# Reviewing a minibinder against cyanophage Pam3 gp18

The site on the cyanophage baseplate Pam3 plug gp18 domain-containing protein poses a mixed chemical problem. Its strands and loops set hydrophobic side chains among charged and polar groups, so a binder must cover the former without leaving the latter short of partners. The starting design is a 67-residue helical minibinder. All structures and binding outcomes here are computed, not measured.

Target sequence: MEKMNQIVISALPFQEFSCVLDGQNCVIRLRQVAEYLFCDLMVEGVQIFAGRRCCVGTDINCYPTPLFSGRLFFVDTLGNSDPQYEGLNSRWILIYEEAGNAVTTAGN

Starting binder: QSLLERFDELIDEFKNAGSDKERSRIWKELKKLRREIHAAFGNAPMSPAERAEEIRSLYKKMIELNN

Folding the sequences together gives this model.
Amino acid sequence: MEKMNQIVISALPFQEFSCVLDGQNCVIRLRQVAEYLFCDLMVEGVQIFAGRRCCVGTDINCYPTPLFSGRLFFVDTLGNSDPQYEGLNSRWILIYEEAGNAVTTAGN
Amino acid sequence: QSLLERFDELIDEFKNAGSDKERSRIWKELKKLRREIHAAFGNAPMSPAERAEEIRSLYKKMIELNN
Repeated sequence: MEKMNQIVISALPFQEFSCVLDGQNCVIRLRQVAEYLFCDLMVEGVQIFAGRRCCVGTDINCYPTPLFSGRLFFVDTLGNSDPQYEGLNSRWILIYEEAGNAVTTAGN
Repeated sequence: QSLLERFDELIDEFKNAGSDKERSRIWKELKKLRREIHAAFGNAPMSPAERAEEIRSLYKKMIELNN
């Protein structure tokens, strides 16, 4: 069964928060450096990736893994521009989509 | 029929689907249509705020399909 959730975030140049995704405790860190937003992800204490540049049109996690099989991505509600911290949770929303019954690499 | 009307019809079809296979098929169609609507809004005579609200509405409707 596929599900989709919006992860509520803040319009801050740096933030770190916990959330539950697919029943797993996750820690997400978002950092604005110049014109780029970067993401770190930890799942159940295991770092899945760090320093991943957030781009519209691609999943932040790039591909599913056994520890993180869903899709994590930003949506630009106004266009197709990469996220900037000033517009987080307004212009740009962070979406998590659970994997259904199969692992995929398809875009959003 | 507008893309938005077709999207709402797919939402209803998902709610009324009788199998997980049918729901997965409709979900794939919803994702495709969502992308098409987003692209079409680039040409629509809408304010930025109206466009943003419509895009958020598409995601909200899909999120509300969670079991």

1. R56P replaces a helix 3 arginine that rests against target Ser90 and hydrogen-bonds to its backbone. The predicted outcome is a loss of binding. Pro56 touches target Thr77 instead, and binder Asn66 loses its hydrogen bond to target Asn5. Proline lacks a backbone NH and probably distorts the helix.

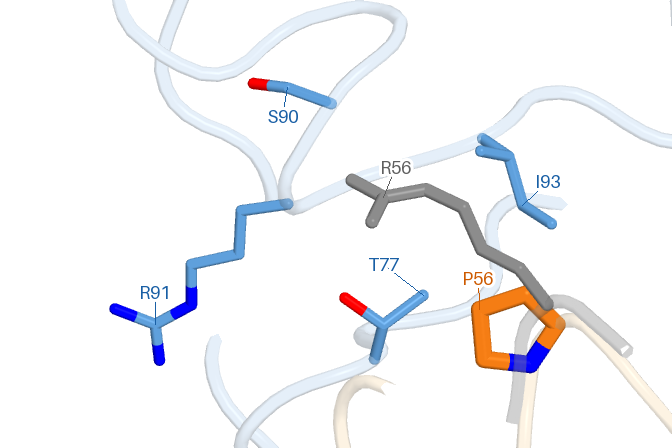
R56P is shown with the old side chain gray, the new one orange, and target residues including Thr77 and Ser90 blue. These views use one predicted model apiece and draw its polar contacts as dashes; a bond that most other predictions lack is treated as absent in the text.

2. N66I changes a helix 3 asparagine that contacts target Lys3 and hydrogen-bonds to target Asn5 and the Met4 backbone. Should it be adopted, the target is expected to be held far more weakly. The mutant cannot be placed reliably, plausibly because isoleucine's side chain can make neither bond.

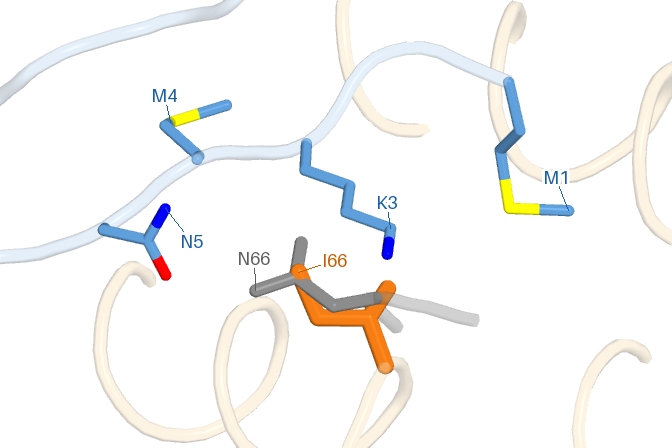
N66I is shown with target Lys3, Met4 and Asn5.

3. Y59F removes the hydroxyl from a helix 3 ring lying on target Met4, Val75 and Ile95. In this binder, the edit lowers predicted affinity. Phe59 keeps those partners and adds target Ile93, so the contacts do not explain the preference for tyrosine.

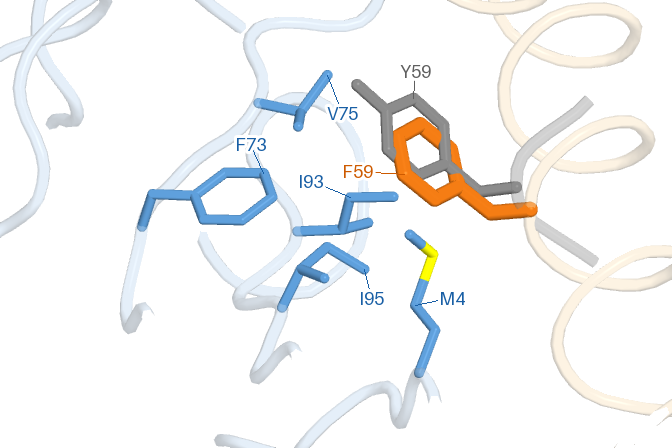
Y59F is shown with target Met4, Val75, Ile93 and Ile95.

4. R51F/Y59K alters the same tyrosine and a helix 3 arginine that grazes target Thr77 and Leu78. Our model estimates that the pair greatly diminishes binding. No dependable arrangement emerges. Lysine's charge probably suits the hydrophobic patch poorly, though either edit could be responsible.

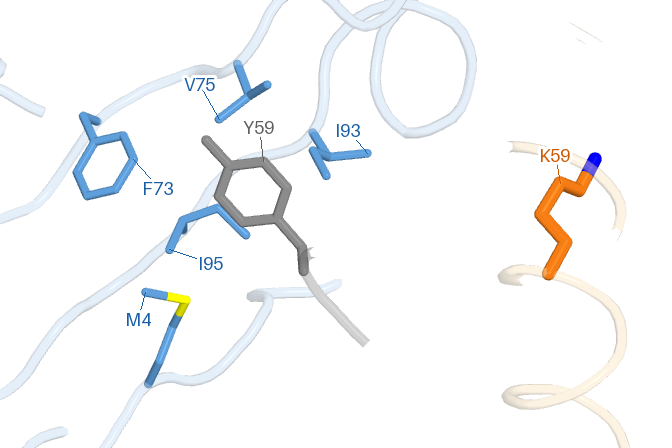
Y59K is overlaid on the earlier design's pose beside target Met4, Val75 and Ile95.

5. W27Y, still on the starting design, replaces a helix 2 tryptophan that contacts target Glu2 and Met4 and hydrogen-bonds to Glu2. Our model suggests that it enhances recognition, and this mutant becomes the current lead. Tyr27 lies against target Met1, Glu2 and Glu97 and hydrogen-bonds to Glu97, while binder Arg34 no longer sits near target Arg71. Both the hydroxyl's pairing with a carboxylate and the reduced repulsion may help.

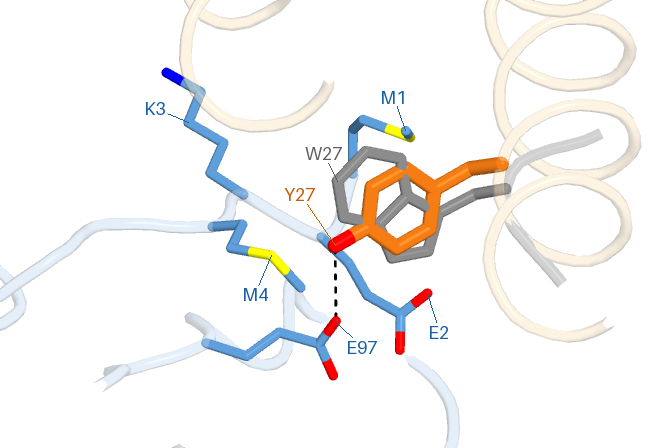
W27Y is shown with target Met1, Glu2, Met4 and Glu97.

6. Y27F/K31Q removes the hydroxyl bonded to target Glu97, along with a helix 2 lysine that forms salt bridges with target Glu2 and Glu97 near target Arg71. The computed outcome is a large loss of binding. The mutant's placement is uncertain. Giving up both polar links to Glu97 may be the cause, but the edits cannot be separated.

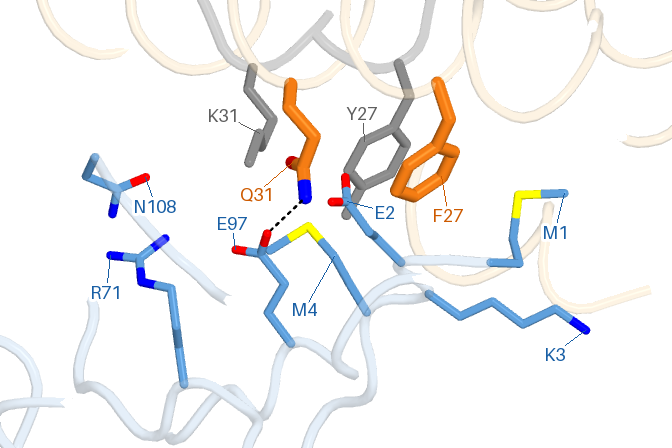
Y27F/K31Q is shown with target Glu2, Arg71 and Glu97.

7. K28S/K31S shortens that same lysine and binder Lys28, which has no persistent target contact. Should the pair be adopted, the target is predicted to be held far more tightly, so both edits join the current lead. Ser28 finds no lasting partner, and Ser31 only brushes target Glu97. Binder Arg34 gains contact with target Met4, while binder Tyr27 and Tyr59 lose touch with target Met1 and Ile93, respectively. Less repulsion from target Arg71 may outweigh the lost salt bridges, although neither serine can be credited alone.

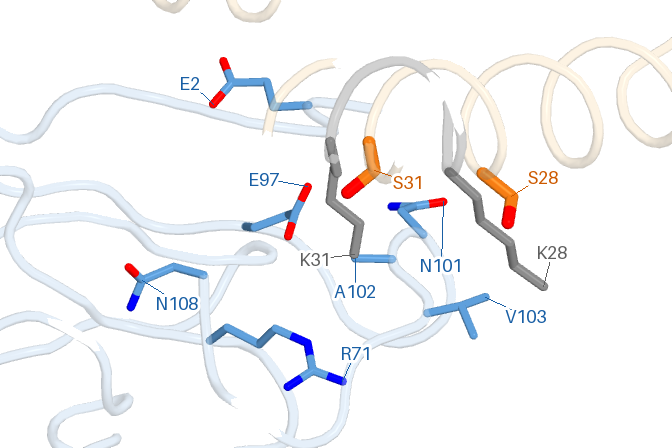
K28S/K31S is shown with target Glu2, Arg71 and Glu97.

8. R51Y/I55H changes two helix 3 residues: Arg51, now touching target Leu78 and hydrogen-bonding to the Thr77 and Leu78 backbone, and Ile55, resting on target Thr77. Our model estimates that binding falls sharply. It finds no convincing complex. The rings may fit this loop poorly, with tyrosine unable to reproduce arginine's bonds, but each edit's share is unknown.

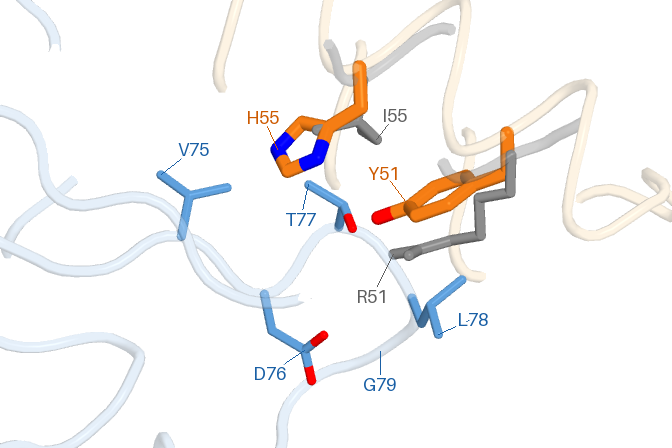
R51Y/I55H is overlaid on the earlier design's pose beside target Thr77 and Leu78.

9. R34Y replaces a helix 2 arginine that contacts target Met4 and hydrogen-bonds to the backbone of target Asn108. Our model suggests that it severely hinders recognition. The mutant has no trustworthy docked position. A rigid ring perhaps cannot reach both partners as the long, flexible arginine does.

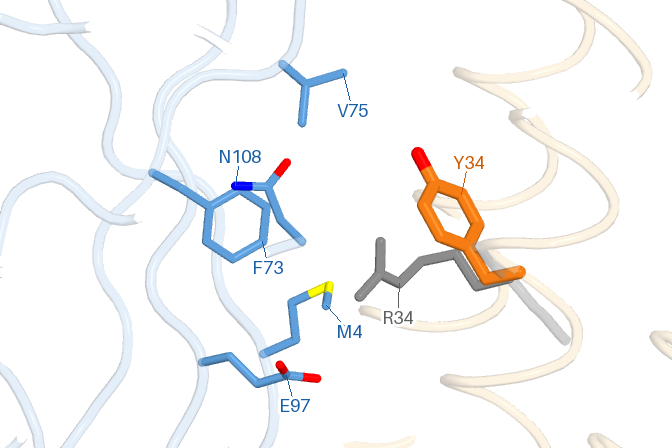
R34Y is overlaid on the earlier design's pose beside target Met4 and Asn108.

10. G42L adds a side chain at a helix 2 position with no consistent target contact. The edit raises modelled affinity and is carried into the current lead. Leu42 meets target Leu78 and Gly79, although binder Arg51 loses its bond to the Leu78 backbone. Extra nonpolar coverage of this loop is the likely benefit.

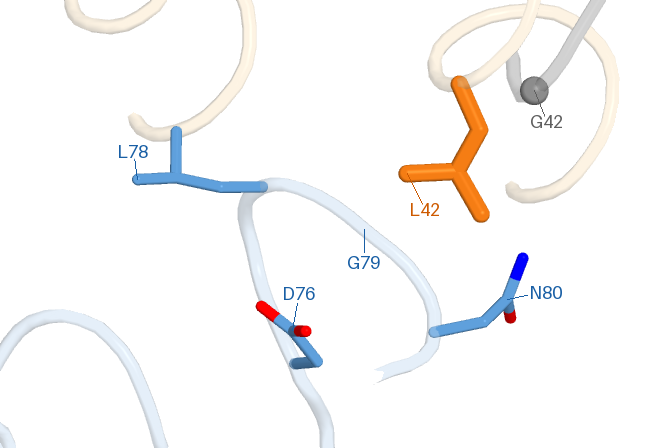
G42L is shown with target Leu78 and Gly79.

11. R35N/P48W replaces helix 2's Arg35, which leans on target Asn108, and helix 3's Pro48, which skims target Leu78. The predicted outcome is a large loss of binding. Trp48 settles against Leu78, but Asn35 has no steady partner, and binder Arg34 leaves target Met4 and approaches target Arg71. These helix 2 changes may outweigh the new packing, though neither edit is tested alone.

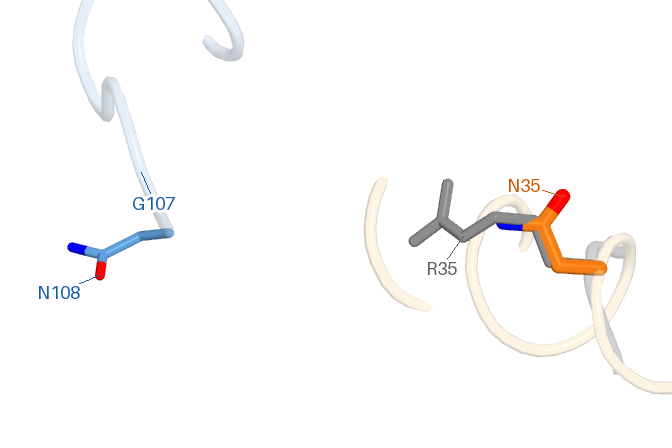
R35N is shown with target Gly107 and Asn108.

12. R56K replaces the arginine bonded to the backbone of target Ser90. Should it be adopted, the target is expected to be held about equally tightly, and the current lead keeps arginine. Lys56 preserves the bond and contacts target Thr77 and Ser90, apparently serving as an adequate substitute.

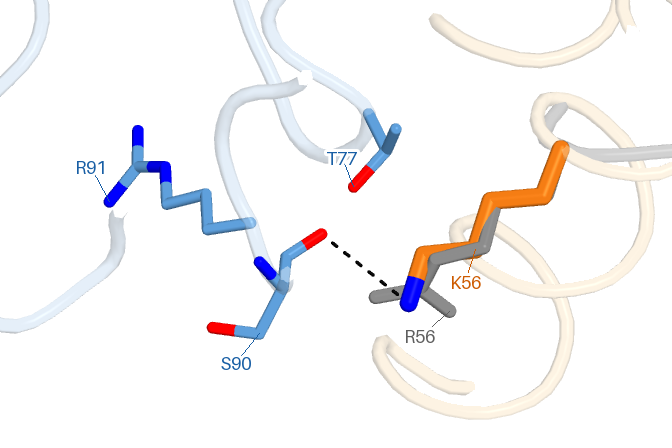
R56K is shown with target Thr77, Ser90 and Arg91.

13. I63L moves the branch point of a helix 3 side chain nestled against target Met4, Asn5 and Gln6. The edit greatly lowers predicted affinity. Leu63 touches the same residues, so the contacts offer no explanation. A need for isoleucine's precise shape is one possibility.

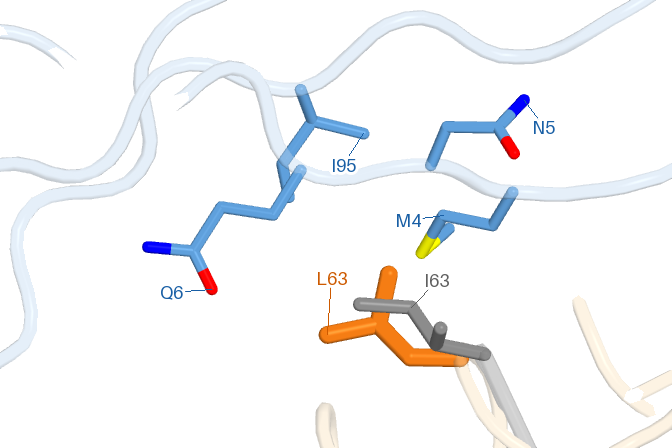
I63L is shown with target Met4, Asn5 and Gln6.

14. L42V shortens the leucine covering target Leu78 and Gly79. Our model estimates that binding is essentially unchanged, and leucine stays. Val42 touches only Gly79, and binder Arg34 comes near target Arg71. Partial coverage of the loop seems sufficient.

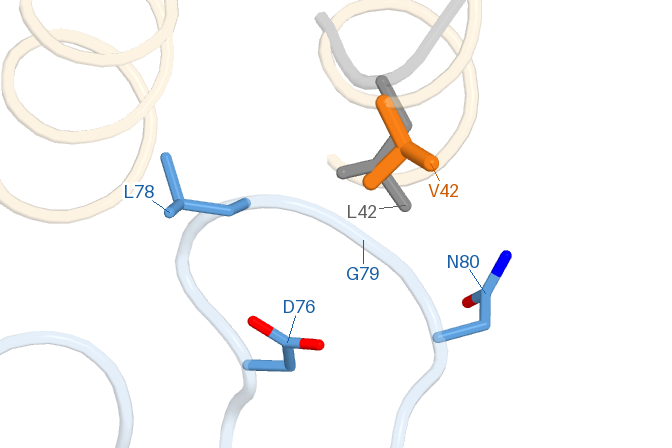
L42V is shown with target Leu78 and Gly79.

15. R56L puts a nonpolar residue in place of the arginine bonded to target Ser90. Our model suggests that recognition is scarcely affected, so the current lead stands. Leu56 trades the bond for contact with target Thr77 and Ile93, and binder Ser24 gains a hydrogen bond to target Glu2. The Ser90 bond appears replaceable, which supports helix distortion as the problem with proline.

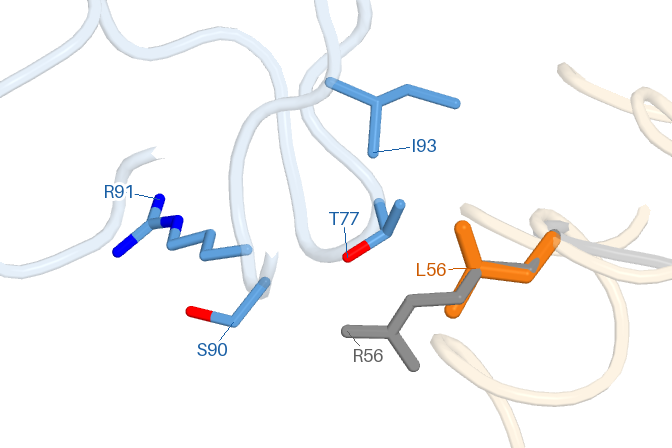
R56L is shown with target Thr77, Ser90 and Ile93.

16. L42A/N66L trims the leucine on target Leu78 and Gly79 and replaces the asparagine bonded to target Met4 and Asn5. The computed outcome is a large loss of binding. No reliable complex results. Losing the amide is a plausible cause, given N66I, but alanine's shorter reach may contribute.

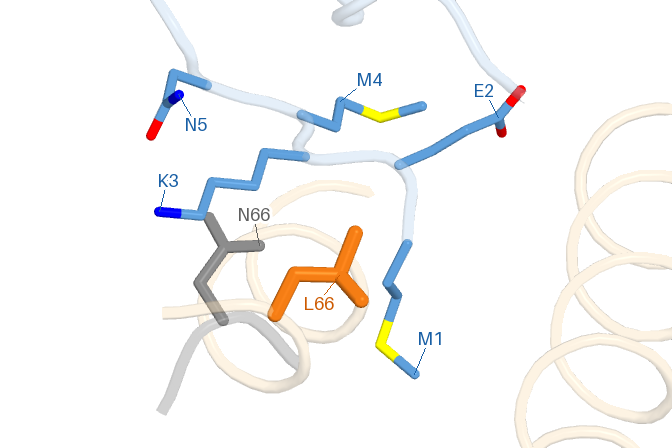
N66L is shown with target Lys3, Met4 and Asn5.

The best design overall carries W27Y/K28S/K31S/G42L. It is predicted to bind far better than the starting design, with a confidently modelled interface.

Final binder: QSLLERFDELIDEFKNAGSDKERSRIYSELSKLRREIHAAFLNAPMSPAERAEEIRSLYKKMIELNN

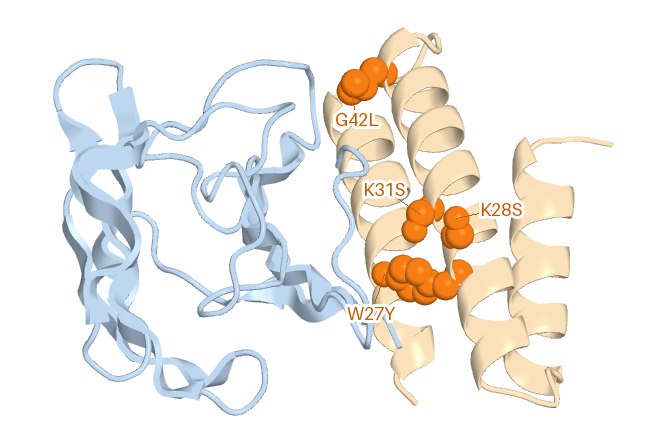
The final complex is shown with the target pale blue, the binder pale orange, and side chains that differ from the start as orange spheres.

The predictions favor a binder that surrounds target Met4 with Arg34, Tyr59, Met62 and Ile63, while binder Asn66 hydrogen-bonds along the same strand. The preferences here are narrow: tyrosine over phenylalanine at 59, isoleucine over leucine at 63, arginine over tyrosine at 34, and an amide over a hydrophobic side chain at 66. Met62 is untested.

Around that center, they favor binder Tyr27 bonded to target Glu97, paired serines over lysines at 28 and 31, and leucine or valine at 42 against the target's Leu78–Gly79 loop. Binder position 56 accepts arginine, lysine or leucine, but proline is best avoided. The predictions also argue against placing rings at both 51 and 55, and against the pairs R51F/Y59K, Y27F/K31Q and R35N/P48W.